# Fitting a minibinder to a Frondihabitans isochorismatase-like protein

The surface covered by the binder consisted mostly of loops, with a few helical residues, and mixed aromatic rings and prolines with polar and charged side chains. It belonged to an isochorismatase-like domain-containing protein from an unclassified Frondihabitans.

Target sequence: MANMSEIISSGAALVVVDMQVGTLANARSQPADRLIVEVGRAINDFREAGRPVVFAISTGTPPGITQYGSQGRTWPSTDTELVDGIQAQEDELIIHRAAWSAFANTELHEHLTAAAVNQVVIVGIATTFGVESTARSAADLGYDVVVLDEAVSDPDPAGHDRTLTRVIPALGRVLSLGG

The starting design, a helical minibinder of 71 residues: ITRDDLYGLLEQFPRLTGVFLDGVEEVEDPEYREAAQAVLDAIDNGASADEVVALMEAADEELTRVEEEAQ

All structures and binding effects described here were computed, and none was measured in an experiment. Each round made replacements in the template, meaning the best design up to that point.

## Round 1: Phe13→Pro and Thr17→Ile

Binder Phe13, in the loop between helices 1 and 2, lay against target Arg73. Thr17, in helix 2, touched target Ala25 and hydrogen-bonded to Asn26. Carrying both replacements, the design was probably a far weaker binder than the template. No reliable bound arrangement emerged. Proline may have distorted the loop, or isoleucine crowded its neighbors, but their effects could not be separated.

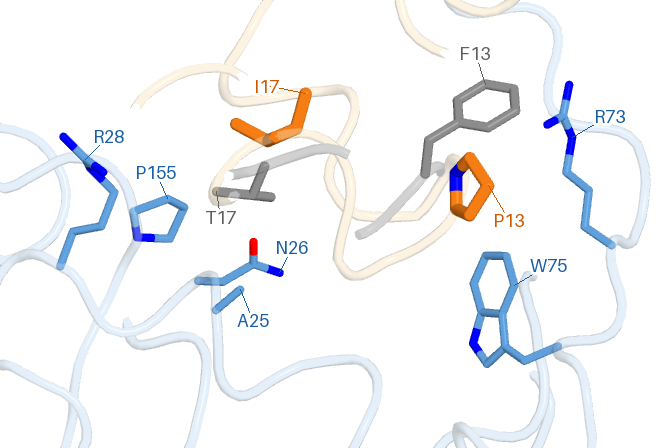
Phe13→Pro and Thr17→Ile near target Ala25, Asn26 and Arg73, with old side chains gray, new ones orange and target residues blue. Here and below, any dashes link polar atoms that lie close in one sampled model; the text goes by what most predictions agree on, which may be fewer bonds.

## Round 2: Tyr7→Glu

Tyr7, in binder helix 1, rested on target loop residues Pro155 and Asp156. The glutamate variant was predicted to bind less tightly than the template. Its placement on the target was uncertain, but exchanging a ring for a negative charge beside an aspartate plausibly cost packing and added repulsion.

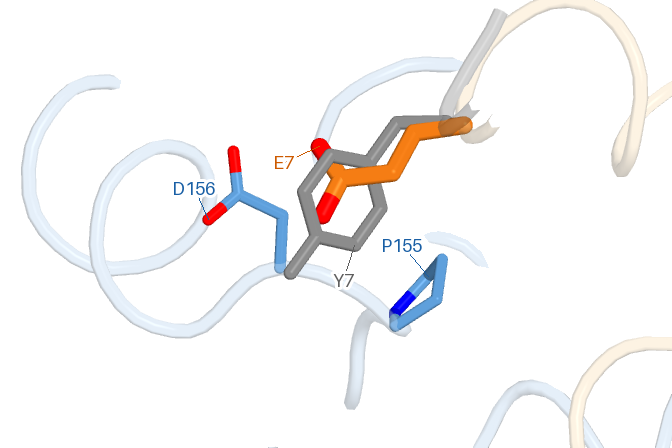
Tyr7→Glu beside target Pro155 and Asp156.

## Round 3: Glu11→Met

Binder Glu11, also in helix 1, sat against target Trp100 and Phe129. The expected effect of methionine on affinity was beneficial. Met11 still met both rings and also reached target Pro155. A flexible, nonpolar side chain probably suited this patch better than a carboxylate, which is costly to withdraw from water. Met11 entered the template.

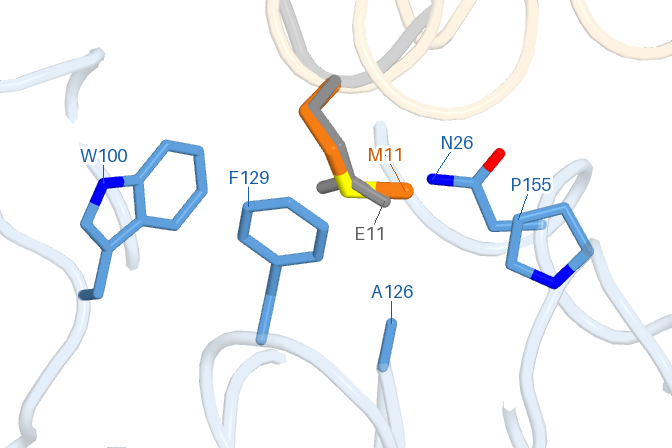
Glu11→Met among target Trp100, Ala126, Phe129 and Pro155.

## Round 4: Thr17→Asn

Binder Thr17, which touched target Ala25 and Asn26, was now replaced alone. With asparagine, the design was probably a weaker binder than the template. The same contacts remained, including the hydrogen bond to Asn26, so they did not explain the decline.

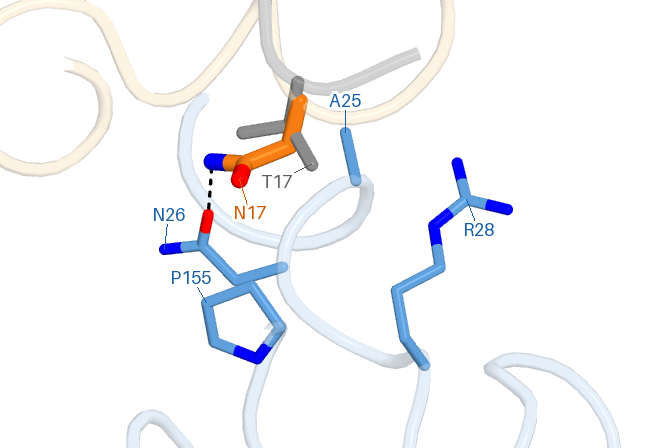
Thr17→Asn next to target Ala25 and Asn26.

## Round 5: Tyr7→Asn

The binder ring covering target Pro155 and Asp156 gave way to a small, neutral amide. The modelled complex was far less tight than the template's. Asn7 only grazed Asp156, and both it and binder Leu21 were out of contact with Pro155. Since no charge had been introduced, lost packing was the likely cause.

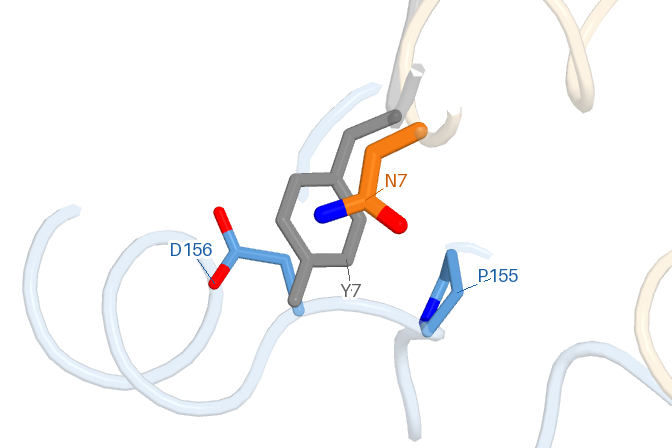
Tyr7→Asn with target Pro155 and Asp156.

## Round 6: Asp5→Glu

Asp5, early in binder helix 1, leaned on target Tyr68 and hydrogen-bonded to it. The predicted effect of glutamate on affinity was detrimental. Glu5 still touched Tyr68, but without the hydrogen bond. The charge was unchanged, suggesting that the extra methylene positioned the carboxylate less well.

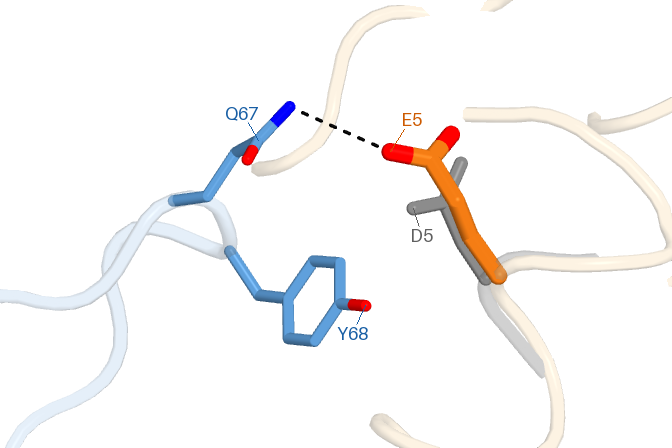
Asp5→Glu beside target Gln67 and Tyr68.

## Round 7: Thr17→Gln

A longer amide replaced the binder threonine facing target Ala25 and Asn26. Carrying glutamine, the binder was expected to be far weaker than the template. Gln17 kept those contacts and the Asn26 hydrogen bond and reached target Pro155, while binder Glu57, in helix 4, lost its packing against target Arg73. Together with round 4, this suggested that bulk here disturbed the wider fit.

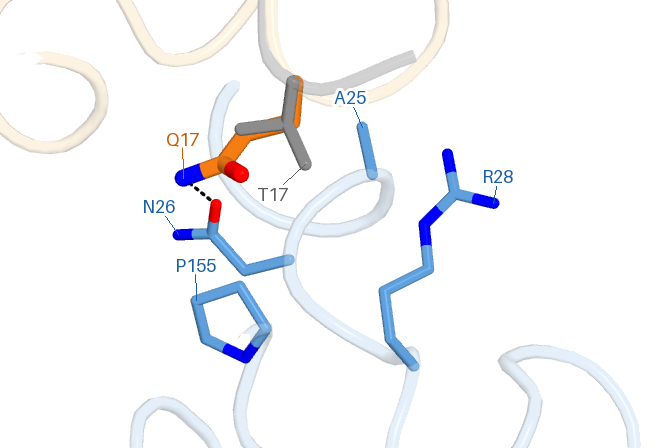
Thr17→Gln near target Ala25, Asn26 and Pro155.

## Round 8: Leu10→Phe

Leu10, in binder helix 1, had no lasting contact with the target. The phenylalanine variant was computed to bind far more tightly than the template. Phe10 settled against target Pro155, and its backbone hydrogen-bonded to target Asn26. Aromatic faces pair well with proline rings, which may have outweighed the loss of binder Leu21's contact with Pro155 and binder Ala49's with target Tyr68. Phe10 joined Met11 in the template.

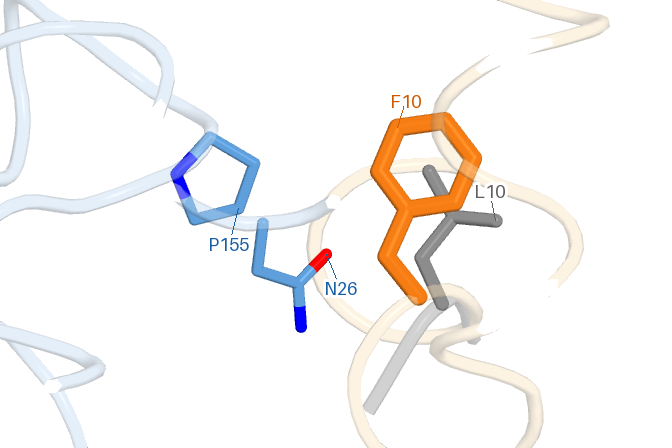
Leu10→Phe with target Asn26 and Pro155.

## Round 9: Tyr7→Arg

Binder Tyr7, still against target Pro155 and Asp156, was exchanged for a positively charged residue. The modelled effect on affinity was strongly detrimental. Arg7 touched Asp156 without forming a salt bridge and missed Pro155, while binder Ala49 took over from Val53 against target Tyr68. Complementary charge apparently could not substitute for the ring.

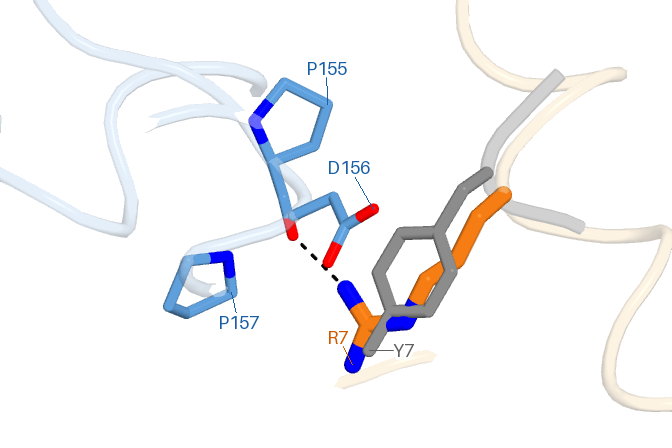
Tyr7→Arg alongside target Pro155, Asp156 and Pro157.

## Round 10: Thr17→Ala and Glu67→Leu

Binder Thr17 touched target Ala25 and hydrogen-bonded to Asn26, whereas Glu67, in binder helix 4, had no regular target partner. With both replacements, the design was probably a stronger binder than the template, and both were carried forward.

Ala17 touched the same residues without the hydrogen bond, and Leu67 made no steady contact. The backbone hydrogen bond to target Asn26 passed from binder Phe10 to Pro14, which lost contact with target Gly22. Binder Gln12 gained a hydrogen bond to target Thr66, and binder Arg15 bonded backbone to backbone with Gly22. The smaller alanine may have let helix 2 seat better, although neither replacement was tested alone.

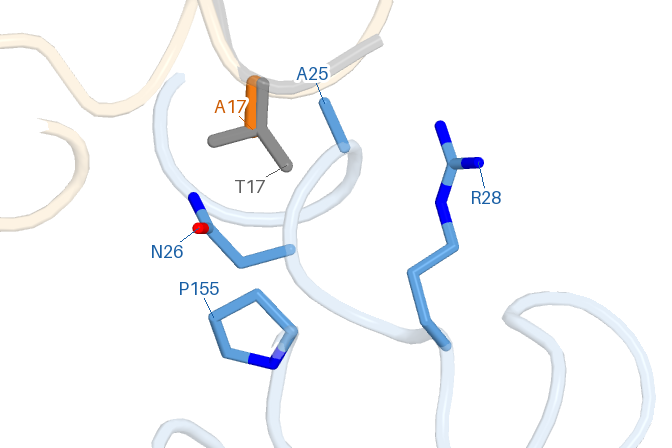
Thr17→Ala facing target Ala25 and Asn26.

## Round 11: Phe13→Tyr and Asp22→Tyr

Binder Phe13 rested on target Arg73, and Asp22, in helix 2, formed a salt bridge with target Arg28. The variant's complex was predicted to be far less tight than the template's. Each tyrosine touched its predecessor's partner, but the salt bridge vanished. Binder Gln12 exchanged its hydrogen bonds to target Thr66 and Arg73 for a backbone bond to Arg73, and binder Pro14 lost its bond to target Asn26. The missing charge pair was a plausible cause, though the added hydroxyl at position 13 could also have contributed.

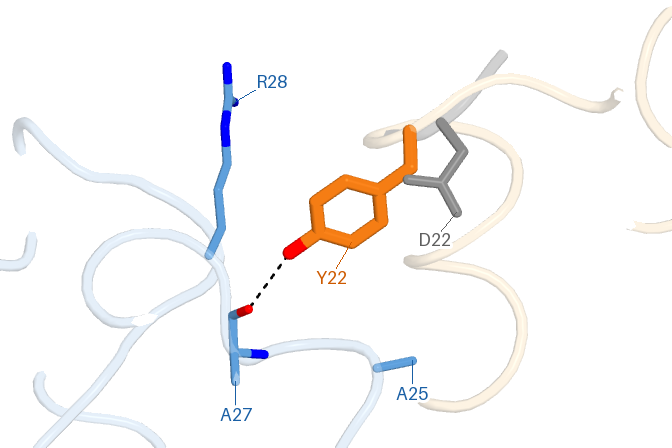
Asp22→Tyr near target Ala25, Ala27 and Arg28.

## Round 12: Phe13→Asp

The binder's loop phenylalanine, lying against target Arg73, became a short acid. The computed effect on affinity was severely detrimental, and no dependable complex was obtained. Although aspartate can pair with arginine, the ring probably offered a broad packing surface or supported the loop's shape.

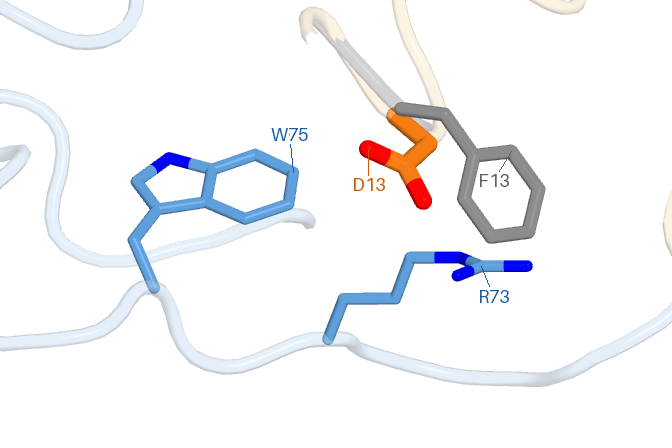
Phe13→Asp beside target Arg73 and Trp75.

## Round 13: Gln12→Met

Gln12, at the end of binder helix 1, hydrogen-bonded to target Thr66 and Arg73. Carrying methionine, the binder was expected to be about as strong as the template. Met12 lay against target Tyr68 and Arg73 and made a backbone hydrogen bond to the latter. These contacts seemingly balanced those lost, and the template kept glutamine.

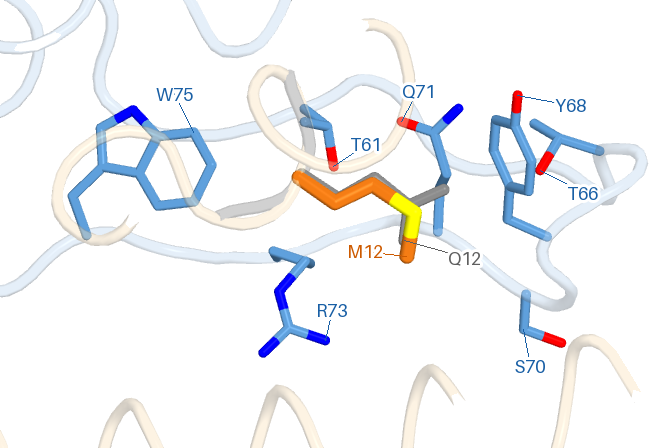
Gln12→Met among target Thr66, Tyr68 and Arg73.

## Round 14: Asp5→Val and Leu9→Met

Binder Asp5 and Leu9, a helical turn apart, both touched target Tyr68, with Asp5 supplying a hydrogen bond. The double variant was modelled as binding far less tightly than the template. Both new side chains met Tyr68, but valine could not make that bond. This may have mattered, although methionine's share remained unknown.

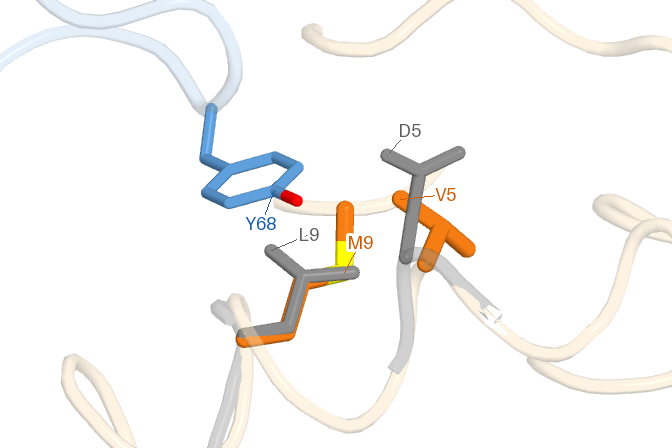
Asp5→Val and Leu9→Met around target Tyr68.

## Round 15: Asp5→Glu and Arg15→Lys

Binder Asp5 hydrogen-bonded to target Tyr68, while Arg15, in helix 2, had a salt bridge to target Asp79 and a backbone bond to Gly22. The pair's expected effect on affinity was detrimental. Glu5 kept the hydrogen bond this time, and Lys15 kept the salt bridge but merely touched Gly22. Bonds from binder Gln12 to target Thr66 and from binder Pro14 to target Asn26 disappeared. Glutamate alone had been unfavorable on an earlier template, so lysine was not necessarily responsible.

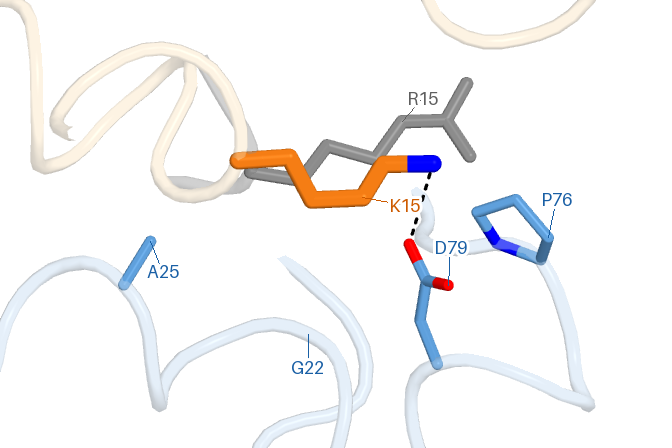
Arg15→Lys with target Gly22 and Asp79.

## Round 16: Asp5→Tyr

An aromatic residue replaced the binder aspartate bonded to target Tyr68. With tyrosine, the design was probably a weaker binder than the template. Tyr5 touched target Gln67 and Tyr68 but hydrogen-bonded to the Gln67 backbone instead. Binder Gln12 lost its bonds to target Thr66 and Arg73, and binder Leu21 left target Pro155, suggesting that accommodating the ring unsettled other contacts.

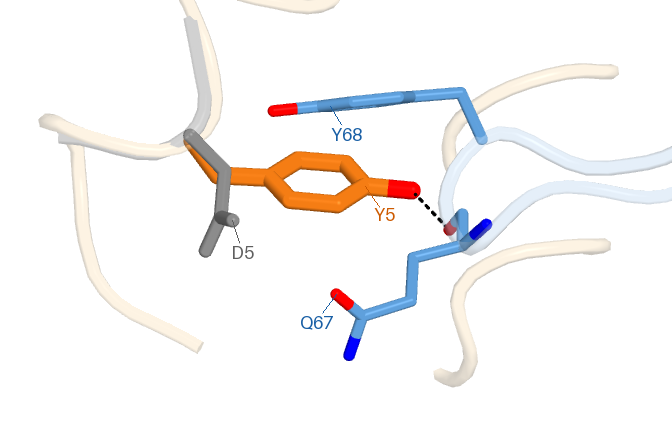
Asp5→Tyr next to target Gln67 and Tyr68.

## Round 17: Asp5→Pro

The same binder partner of target Tyr68 next became proline. The resulting complex was predicted to be far less tight than the template's. Pro5 scarcely reached Tyr68 and offered no hydrogen bond, and its rigid ring may also have altered the start of helix 1.

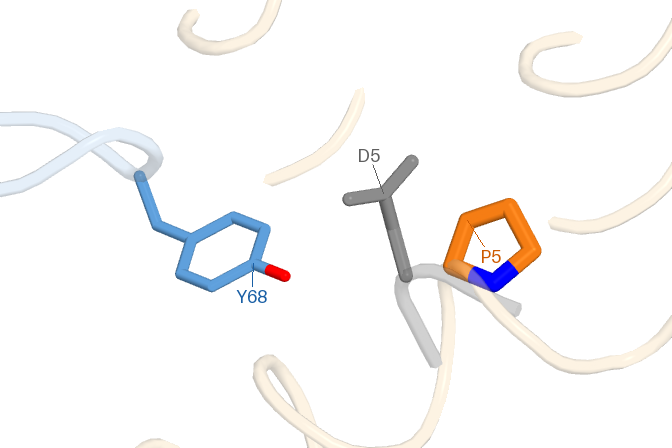
Asp5→Pro beside target Tyr68.

## Round 18: Phe10→Thr

Binder Phe10, resting on target Pro155, was replaced by a small polar residue. The computed effect on affinity was detrimental. Thr10 hydrogen-bonded to target Asn26, and binder Leu21 gained a backbone bond to target Arg28, but position 10 no longer touched Pro155. The new bonds apparently did not repay the lost aromatic packing.

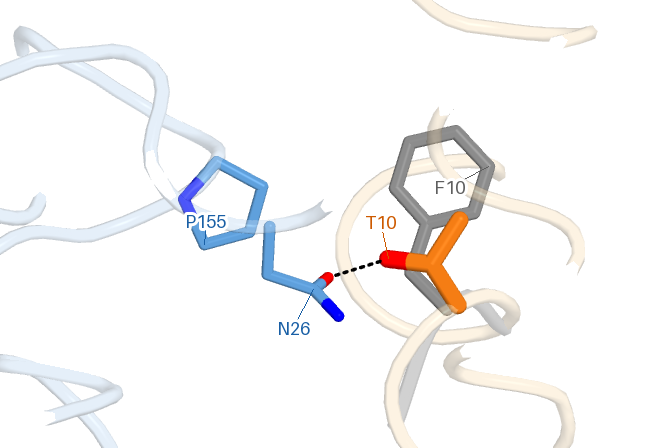
Phe10→Thr near target Asn26 and Pro155.

## The final design and what this target wants

The best design combined Leu10→Phe, Glu11→Met, Thr17→Ala and Glu67→Leu. It was predicted to bind far better than the starting design, with a confidently modelled interface.

Final sequence: ITRDDLYGLFMQFPRLAGVFLDGVEEVEDPEYREAAQAVLDAIDNGASADEVVALMEAADEELTRVLEEAQ

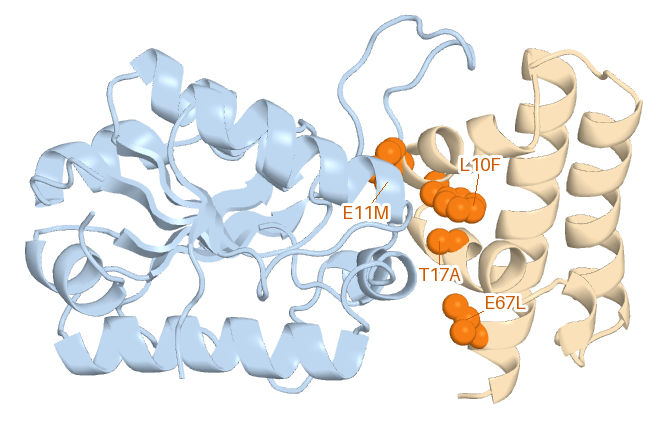
The whole final complex, with the target pale blue, the binder pale orange and side chains that differ from the start as orange spheres.

The predictions favored nonpolar coverage of target Pro155 and its surroundings: aromatic rings at binder positions 7 and 10, and methionine at 11 against target Trp100, Ala126 and Phe129. At binder position 5, they preferred aspartate, hydrogen-bonded to target Tyr68, over every alternative tried. Binder position 17 appeared to suit a small residue, though alanine was only tested with Leu67, and position 12 accepted glutamine or methionine.

The favored binder also kept Phe13 against target Arg73, with salt bridges from its Arg15, Asp22 and Glu57 to target Asp79, Arg28 and Arg73, respectively, although no round isolated those bridges. The predictions argued against removing the rings at binder positions 7, 10 and 13, enlarging residue 17, or giving up aromatic packing for an extra hydrogen bond or a seemingly complementary charge.